Interviewer: The target is a polyisoprenoid-binding protein from Burkholderiales, possibly one domain of it, and the binder is a 63-residue minibinder. Here are the starting sequences.
Target: MTKLFASLLFTAALLPAQAATLQPEKSDVTFTFKQMGVPVDGKFKKFEAQLDFDAKKPEAGKIAFTVDLGSVSLGDPSFDKELAGATWFDTKRNGKATFVSTGIKATGPGKYDVAGKLTIKGAARDLVVPITVAGGVASGSVPIKRLDFKIGDGEWADTSIVANDVTVKFKLAFAGL
Starting binder: MDAKKEFLKAFKKLFKKLKEKGGSEEELKALNRIFFDEYRYMLENGDTKEVLEELEEFKKAIQ

Co-folded model of the target and the binder:
Amino acid sequence: MTKLFASLLFTAALLPAQAATLQPEKSDVTFTFKQMGVPVDGKFKKFEAQLDFDAKKPEAGKIAFTVDLGSVSLGDPSFDKELAGATWFDTKRNGKATFVSTGIKATGPGKYDVAGKLTIKGAARDLVVPITVAGGVASGSVPIKRLDFKIGDGEWADTSIVANDVTVKFKLAFAGL
Amino acid sequence: MDAKKEFLKAFKKLFKKLKEKGGSEEELKALNRIFFDEYRYMLENGDTKEVLEELEEFKKAIQ
Repeated sequence: MTKLFASLLFTAALLPAQAATLQPEKSDVTFTFKQMGVPVDGKFKKFEAQLDFDAKKPEAGKIAFTVDLGSVSLGDPSFDKELAGATWFDTKRNGKATFVSTGIKATGPGKYDVAGKLTIKGAARDLVVPITVAGGVASGSVPIKRLDFKIGDGEWADTSIVANDVTVKFKLAFAGL
Repeated sequence: MDAKKEFLKAFKKLFKKLKEKGGSEEELKALNRIFFDEYRYMLENGDTKEVLEELEEFKKAIQ
């Protein structure tokens, strides 16, 4: 009868915890880079997040964030088509970018450092993402070096044409955060 | 190969001129869209006769 006991324990452990639910229509994932020294703004239209987080126990939290790379938009179909191509995101073979947390540390009221692994185009990098949580919104800004992930390689790897630095900004609204 | 380098030089000069005469953010972004389309075209086609002719006409137009 140990199986019935384990099943009850398992069910009870699942009932009290809740995952916050992403509200995509109130959320935004954007980025800025420079081409020929001119800022270019873009966004991803499709993304999802799984957030298991309790402000009383932030170190026990888990964050998984996924971006559909094919949803990239610079507001120009020619640019968007190029970014989906093999030189840039290669969305046919690498449809998603993922960030999976490995640790969360409180750094002040509503402020956290989220350590995790960012995977884009098959390349992985560990980073720490500072996040502010206020009013049910997790927000932040993270610098990315695009060439670490071979985004814009070949002739586009010339950083005098497209800068290596990309600033990613996010506002992720969650019901239940 | 040489066409893309001359094209970049010509476009860098054009960006500099636009900035020096106080070009707006919108104007710089519009030039940047033109640059992106033209540079990609040249990368895809290489130093063909058509590319070299287009480059020479562009260089005349921006004098």
Where on the target does the binder sit?

Designer: On a patch that mixes greasy and acidic residues. A strand and loop supply Gln35, Met36, Gly37 and Val38. One helix offers Ser78, Phe79 and Glu82, with Asp76 in the loop before it, and another offers Glu155 and Trp156, followed by Asp158, Ser160 and Ile161. The binder covers this with two helices.

Interviewer: How are the variants judged?

Designer: By computation alone: the poses are modelled, and each edit's effect is inferred from how favourably a structure prediction model rates the interface. Nothing is measured. Each variant is compared with the reference, the best design so far, and replaces it only if predicted better.

Interviewer: Start with Lys4 to Asn, on the first helix. How does it affect the favourability of binding?

Designer: It goes down, by a large predicted margin, so Lys4 stays. In the reference, Lys4 packs against the target's Glu155. Asn is shorter and uncharged, so it probably gives that acid a poorer partner. The variant has no reliable modelled pose, so its new contacts can't be read.

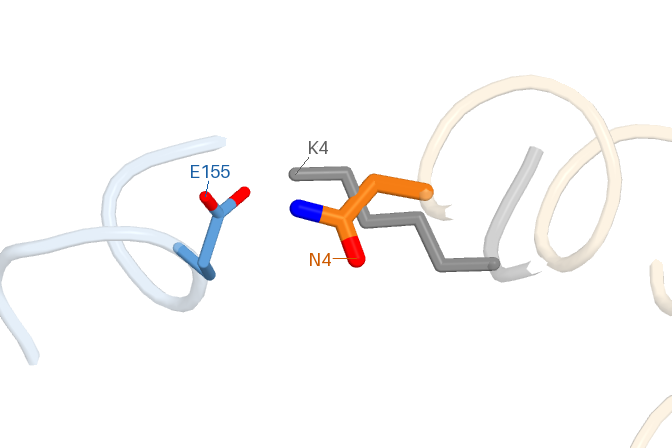
Lys4 to Asn beside the target's Glu155, with the old side chain in gray, the new one in orange and the target in blue. The close-ups each come from a single predicted structure, whose polar contacts are dashed; only those that persist from model to model count as bonds in the text.

Interviewer: Next, three edits together: Phe15 to Met, Arg33 to Glu and Phe35 to Met. Is this variant the better binder?

Designer: No, it is predicted comparable, and the reference stands. Phe15 touches Met36 and Val38; Met15 keeps only Met36. Arg33 lies on Phe79, while Glu33 has no steady contact. Phe35 covers Met36 and Ile161, whereas Met35 meets Gln35 and Trp156 in a shifted pose. Met is also greasy, which may help the helices resettle, but the three effects can't be separated.

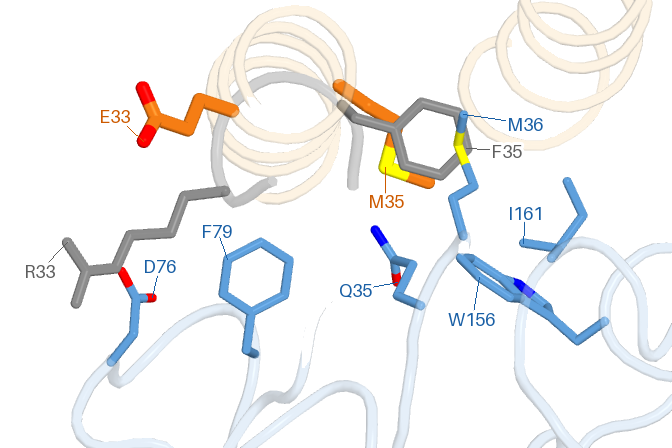
Phe35 to Met and Arg33 to Glu, drawn with the target's Gln35, Met36, Asp76, Phe79, Trp156 and Ile161.

Interviewer: Up, down or flat: Phe36 to Tyr, Tyr39 to Ser and Arg40 to Ala?

Designer: Down, and the predicted drop is large; none of the three is kept. In the reference, Phe36 packs on Phe79, Glu82 and Trp156, and Tyr39 on Trp156 and Ile161. Arg40 pairs with Glu82 and hydrogen-bonds to Ser78. The likely cost is losing a positive charge and an aromatic ring at once, though the variant's pose is too uncertain to confirm it or to single out one edit.

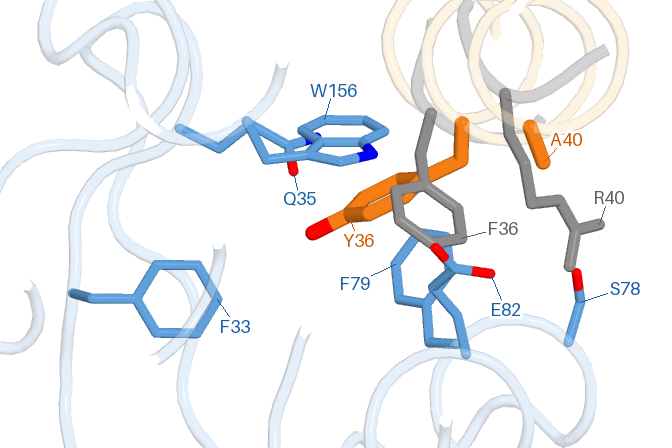
Phe36 to Tyr and Arg40 to Ala, drawn with the target's Phe33, Gln35, Ser78, Phe79, Glu82 and Trp156.

Interviewer: What does Phe15 to Ile, on its own, do to the favourability of binding?

Designer: It is predicted to be unaffected, so Phe15 remains. Phe15 packs on Met36 and Val38; Ile15 packs on Met36 and Ile161. The pose shifts, with Lys4 now pairing with Glu82 while Lys12 loses its contacts with Met36 and Ser160. One greasy side chain seems able to stand in for another here.

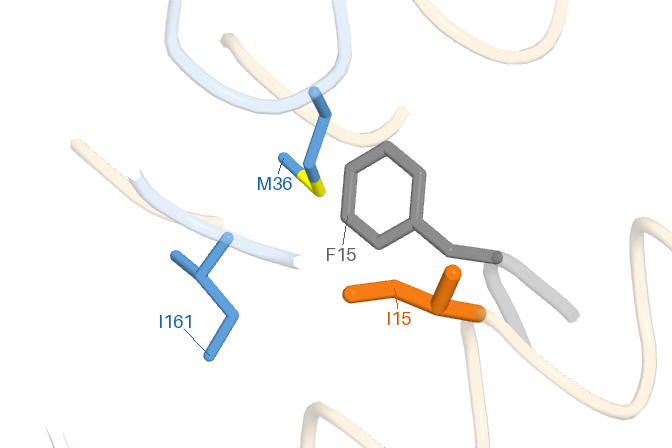
Phe15 to Ile, drawn with the target's Met36 and Ile161.

Interviewer: Now four edits: Lys19 to Val, Leu28 to Ile, Asn32 to Gln and Leu43 to Phe. Is that a better binder?

Designer: No, it is predicted far worse, and all four are dropped. Asn32 holds Gln35 through several hydrogen bonds, some involving backbone. Leu28 packs on Val38, Leu43 on Glu155 and Trp156, and Lys19 only grazes Met36 and Gly37. Gln's extra length may upset the Asn32 bonds, but without a trustworthy pose that remains a guess, and any of the four could be responsible.

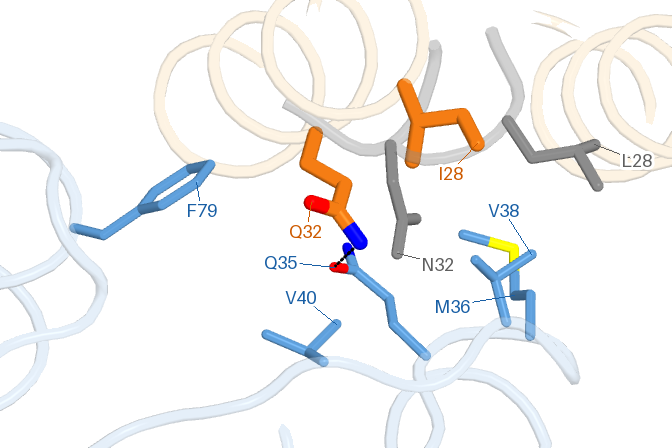
Asn32 to Gln and Leu28 to Ile, drawn with the target's Gln35, Met36, Val38, Val40 and Phe79.

Interviewer: Up, down or flat: Lys5 to Arg, Leu28 to Tyr and Gln63 to Asn?

Designer: Up, by a clear predicted margin, so all three carry forward in the new reference. Lys5 has no steady contact, while Arg5 packs on Glu155 and forms a salt bridge with it. Tyr28 merely grazes Met36 and Val38, less than Leu28 did, and residue 63 touches nothing before or after. The new charge pairing is a plausible contributor, but the pose also shifts and the edits aren't tested separately.

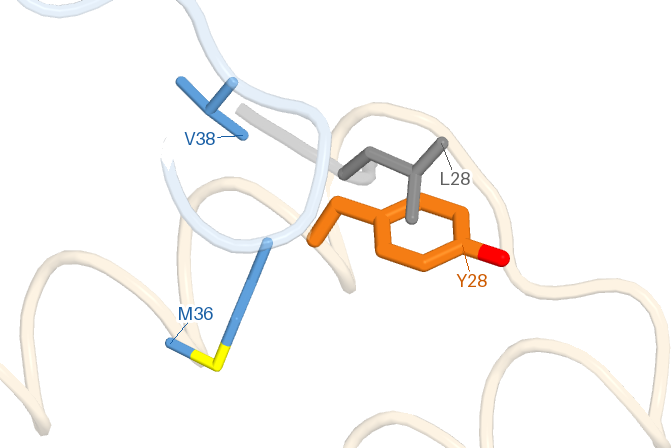
Leu28 to Tyr, drawn with the target's Met36 and Val38.

Interviewer: From that reference, how does Phe36 to Asn alone change the favourability of binding?

Designer: It goes up, a clear predicted gain, and Asn36 is kept. Phe36 now packs on Gln35, Val40 and Phe79. Asn36 still touches Phe79 but hydrogen-bonds to Gln35, and Asn32 gains a bond to Met36's backbone. A polar side chain probably suits polar Gln35 better than a greasy ring does. As the only edit, it earns the credit.

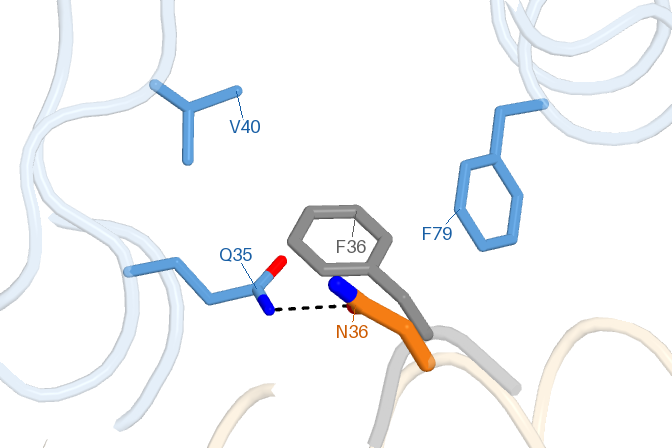
Phe36 to Asn, drawn with the target's Gln35, Val40 and Phe79.

Interviewer: Next come Phe15 to Tyr, Asn32 to Gln and Arg40 to Glu. Is this variant better?

Designer: No, predicted far worse, so the reference keeps Phe15, Asn32 and Arg40. Tyr15 holds Met36 and adds a hydrogen bond to Gly37's backbone. Gln32, though, loses Asn32's hydrogen bonds to Gln35 and Met36 and keeps only Val38. Arg40 pairs with Asp76, where Glu40 sets negative against negative. That repulsion is a reasonable suspect, alongside the lost bonds.

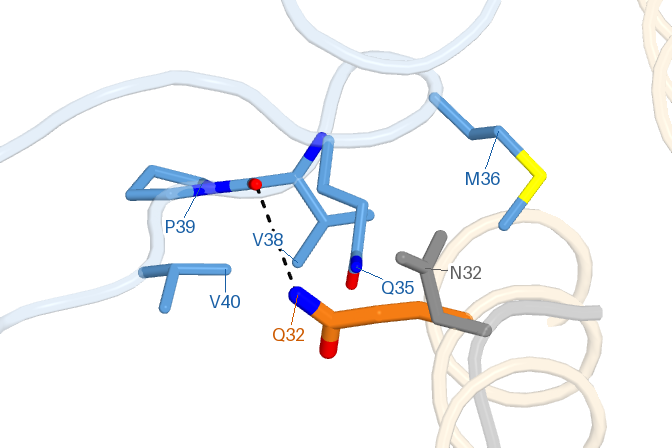
Asn32 to Gln, drawn with the target's Gln35, Met36, Val38, Pro39 and Val40.

Interviewer: Up, down or flat: Phe15 to His, Leu31 to Phe and Asn32 to Trp?

Designer: Down, again by a large predicted margin, and nothing is carried over. His15 keeps Met36 but not Gly37. Phe31 only brushes Met36, which Leu31 packs against. Trp32 still bonds to Gln35's side chain and reaches Val38 and Val40, yet loses the bonds to the backbone of Gln35 and Met36. Trp is far bulkier than Asn, which may be why, but the edits arrive together.

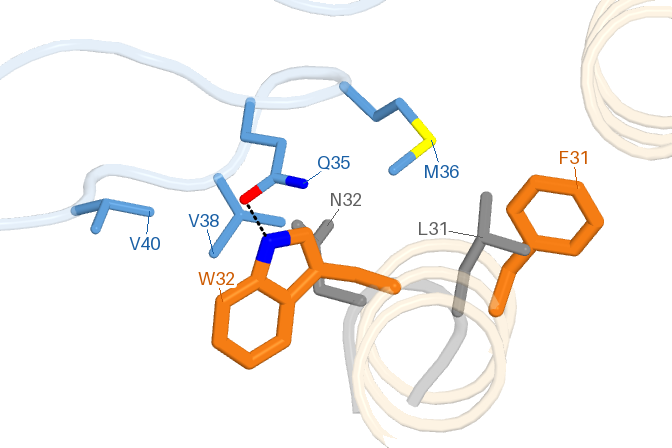
Asn32 to Trp and Leu31 to Phe, drawn with the target's Gln35, Met36, Val38 and Val40.

Interviewer: And Arg5 to Gln, Phe15 to Lys and Tyr39 to Leu: what happens to the favourability?

Designer: It goes down, a plain predicted loss, and the reference is unchanged. Gln5 barely meets Glu155, so the salt bridge is gone. Lys15 packs on Met36 and bonds to Ser160's backbone. Leu39 packs on Phe79 and Trp156 but gives up Tyr39's hydrogen bond to Glu82. Losing Arg5's charge beside an acid probably hurts, though its share is unknown.

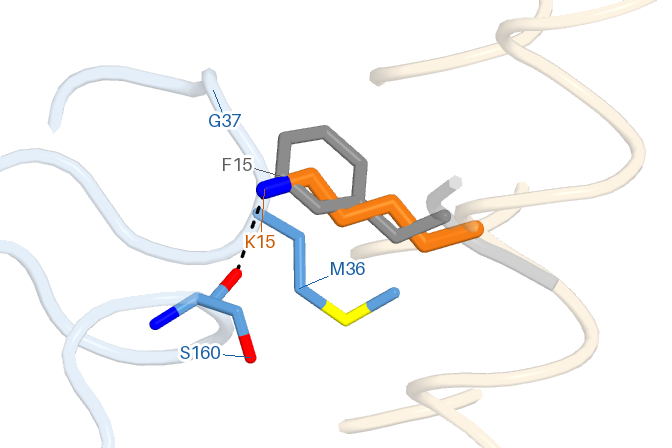
Phe15 to Lys, drawn with the target's Met36, Gly37 and Ser160.

Interviewer: Four more: Met1 to Ser, Phe7 to Leu, Phe15 to Tyr and Lys29 to Glu. Is this the better binder?

Designer: Yes, predicted better, and all four join the reference. Residues 1 and 7 have no steady target contact before or after, and residue 29 only skims Val38 either way. Phe15 packs on Met36 and Gly37; Tyr15 keeps Met36 and hydrogen-bonds to Gly37's backbone. That polar contact may contribute, but no variant isolates it.

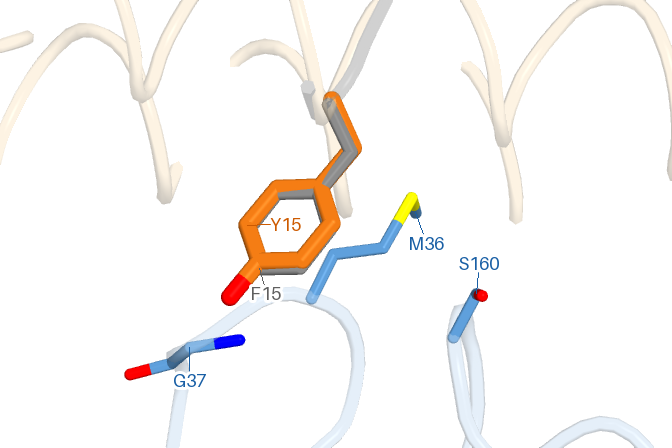
Phe15 to Tyr, drawn with the target's Met36, Gly37 and Ser160.

Interviewer: Up, down or flat: Tyr39 to Phe?

Designer: Flat, by prediction, so Tyr39 stays. Tyr39 packs on Phe79, Glu82 and Trp156 and hydrogen-bonds to Glu82. Phe39 keeps all the packing and loses the bond. The aromatic ring appears to matter more than the hydroxyl.

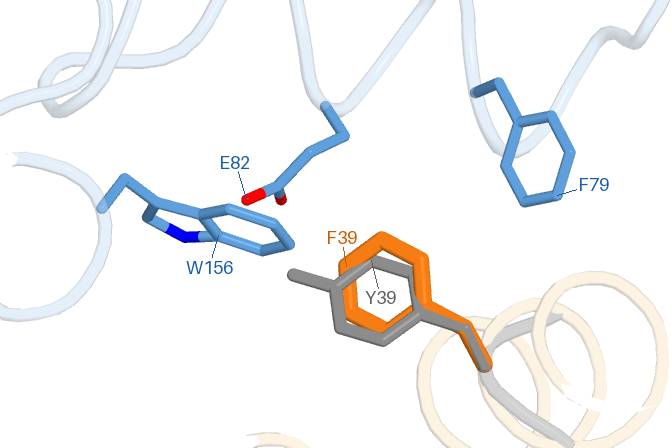
Tyr39 to Phe, drawn with the target's Phe79, Glu82 and Trp156.

Interviewer: How does Glu44 to Lys affect the favourability of binding?

Designer: It is predicted to be essentially unaffected, and Glu44 stays. Glu44 hydrogen-bonds to Ser78, while Lys44 hardly touches it. Ser78 is uncharged, so reversing the charge may matter little to it.

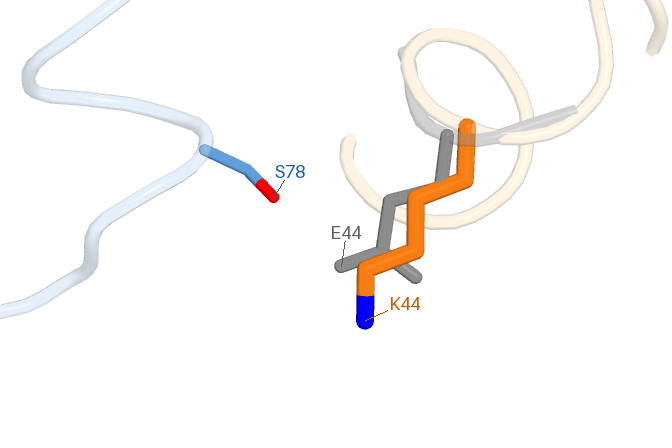
Glu44 to Lys, drawn with the target's Ser78.

Interviewer: Leu31 to Phe returns, this time alone. Better?

Designer: No, predicted worse, so Leu31 is retained. Both side chains pack on Met36, and the contacts don't explain the loss. The larger ring may fit less well, but that is conjecture.

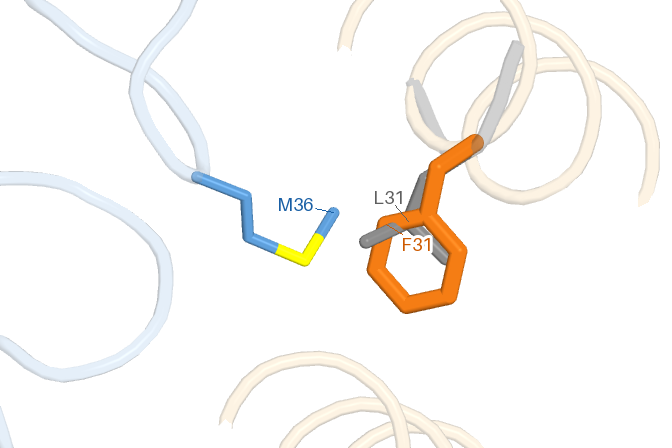
Leu31 to Phe, drawn with the target's Met36.

Interviewer: Up, down or flat: Lys4 to Gln, Glu27 to Gln and Asp37 to Glu?

Designer: Flat, as predicted, and none is adopted. In this reference Lys4 only grazes Glu82 and Trp156, and Gln4 does the same. Positions 27 and 37 have no steady contact before or after. With so little touching the target, little change is unsurprising.

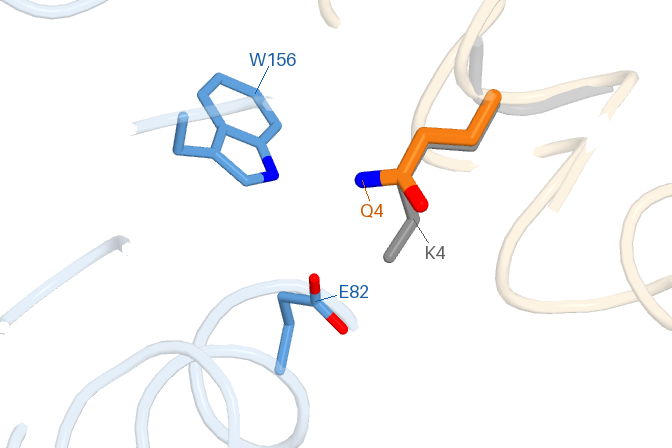
Lys4 to Gln, drawn with the target's Glu82 and Trp156.

Interviewer: What about Tyr15 to Phe, Glu29 to Asp, Tyr39 to Phe and Leu43 to Val together?

Designer: Favourability is predicted to be unaffected, so the reference holds. Phe15 loses the bond to Gly37's backbone but packs on Met36, Gly37 and Ser160. Phe39 loses the bond to Glu82 yet keeps its packing. Val43 retains Ser78 but not Phe79 or Glu82, and residue 29 still only skims Val38. Phe35 gains Phe79, so greasy contacts may offset the losses.

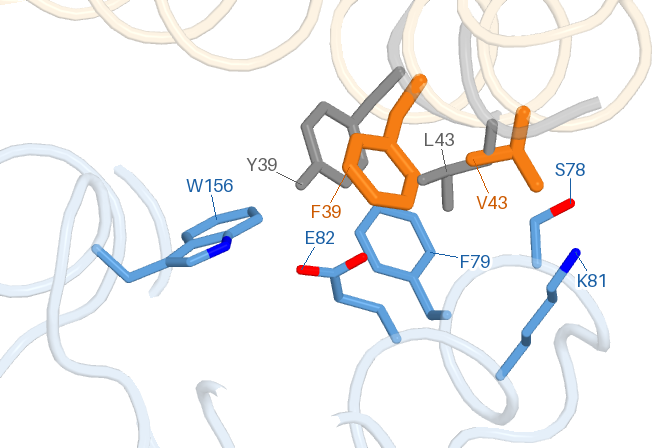
Tyr39 to Phe and Leu43 to Val, drawn with the target's Ser78, Phe79, Lys81, Glu82 and Trp156.

Interviewer: And Glu44 to Met: a better binder?

Designer: No, predicted comparable, and Glu44 stays. Met44 can't replace the hydrogen bond to Ser78 and only brushes it. As with Lys44, the modelled binding seems not to depend on that bond.

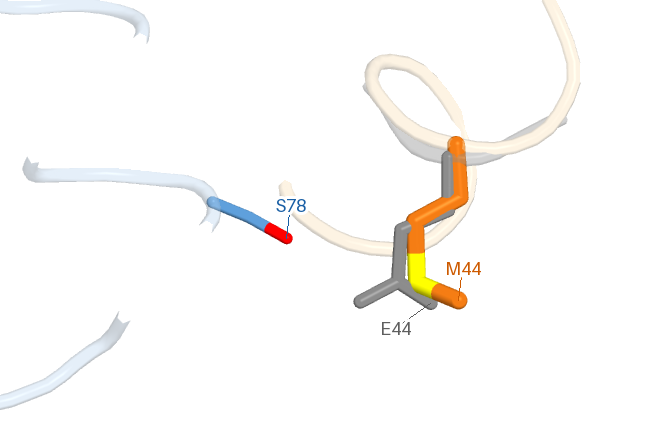
Glu44 to Met, drawn with the target's Ser78.

Interviewer: Where does that leave the best design?

Designer: It is the reference set by the Met1 to Ser, Phe7 to Leu, Phe15 to Tyr and Lys29 to Glu variant, which also carries Lys5 to Arg, Leu28 to Tyr, Gln63 to Asn and Phe36 to Asn. It is predicted far better than the start, with a confident modelled interface, though whether it really binds is unknown.
Final binder: SDAKRELLKAFKKLYKKLKEKGGSEEEYEALNRIFNDEYRYMLENGDTKEVLEELEEFKKAIN

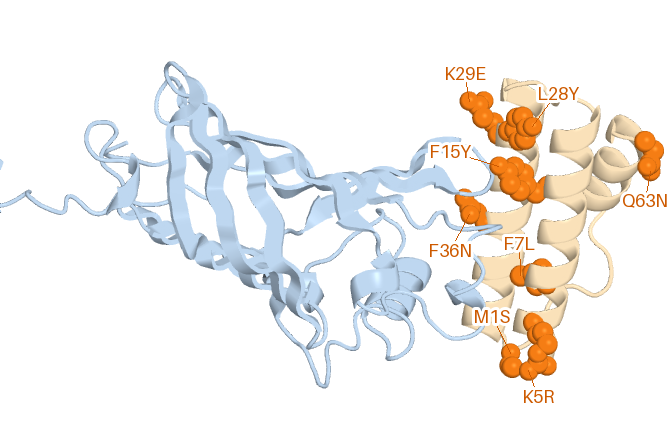
The whole final complex, with the target in pale blue, the binder in pale orange and the side chains that differ from the start as orange spheres.

Interviewer: So what does this target want from a binder?

Designer: The predictions favor polar side chains facing Gln35. Asn36 is the clearest case, since it wins alone. Asn32 also looks worth keeping, as Gln and Trp appear there only in variants that fall sharply, though always with other edits.

Around Met36, they favor Leu31 over Phe. Position 15 is more forgiving: Phe, Tyr, Ile and Met all appear in variants that hold level or gain, while His and Lys appear only in losing combinations.

Against Phe79 and Trp156, position 39 wants an aromatic ring; Tyr and Phe come out level, while Leu and Ser occur only in losing groups.

The acidic residues call for positive charge: Arg5 at Glu155 and Arg40 at Asp76, with Lys12 pairing with Asp158 in the final model, though Lys12 is never varied. Avoid placing a negative charge beside Asp76, with the caution that Arg40 to Glu is never tested alone. Position 44 is a freer choice, since Glu, Lys and Met are predicted about equal.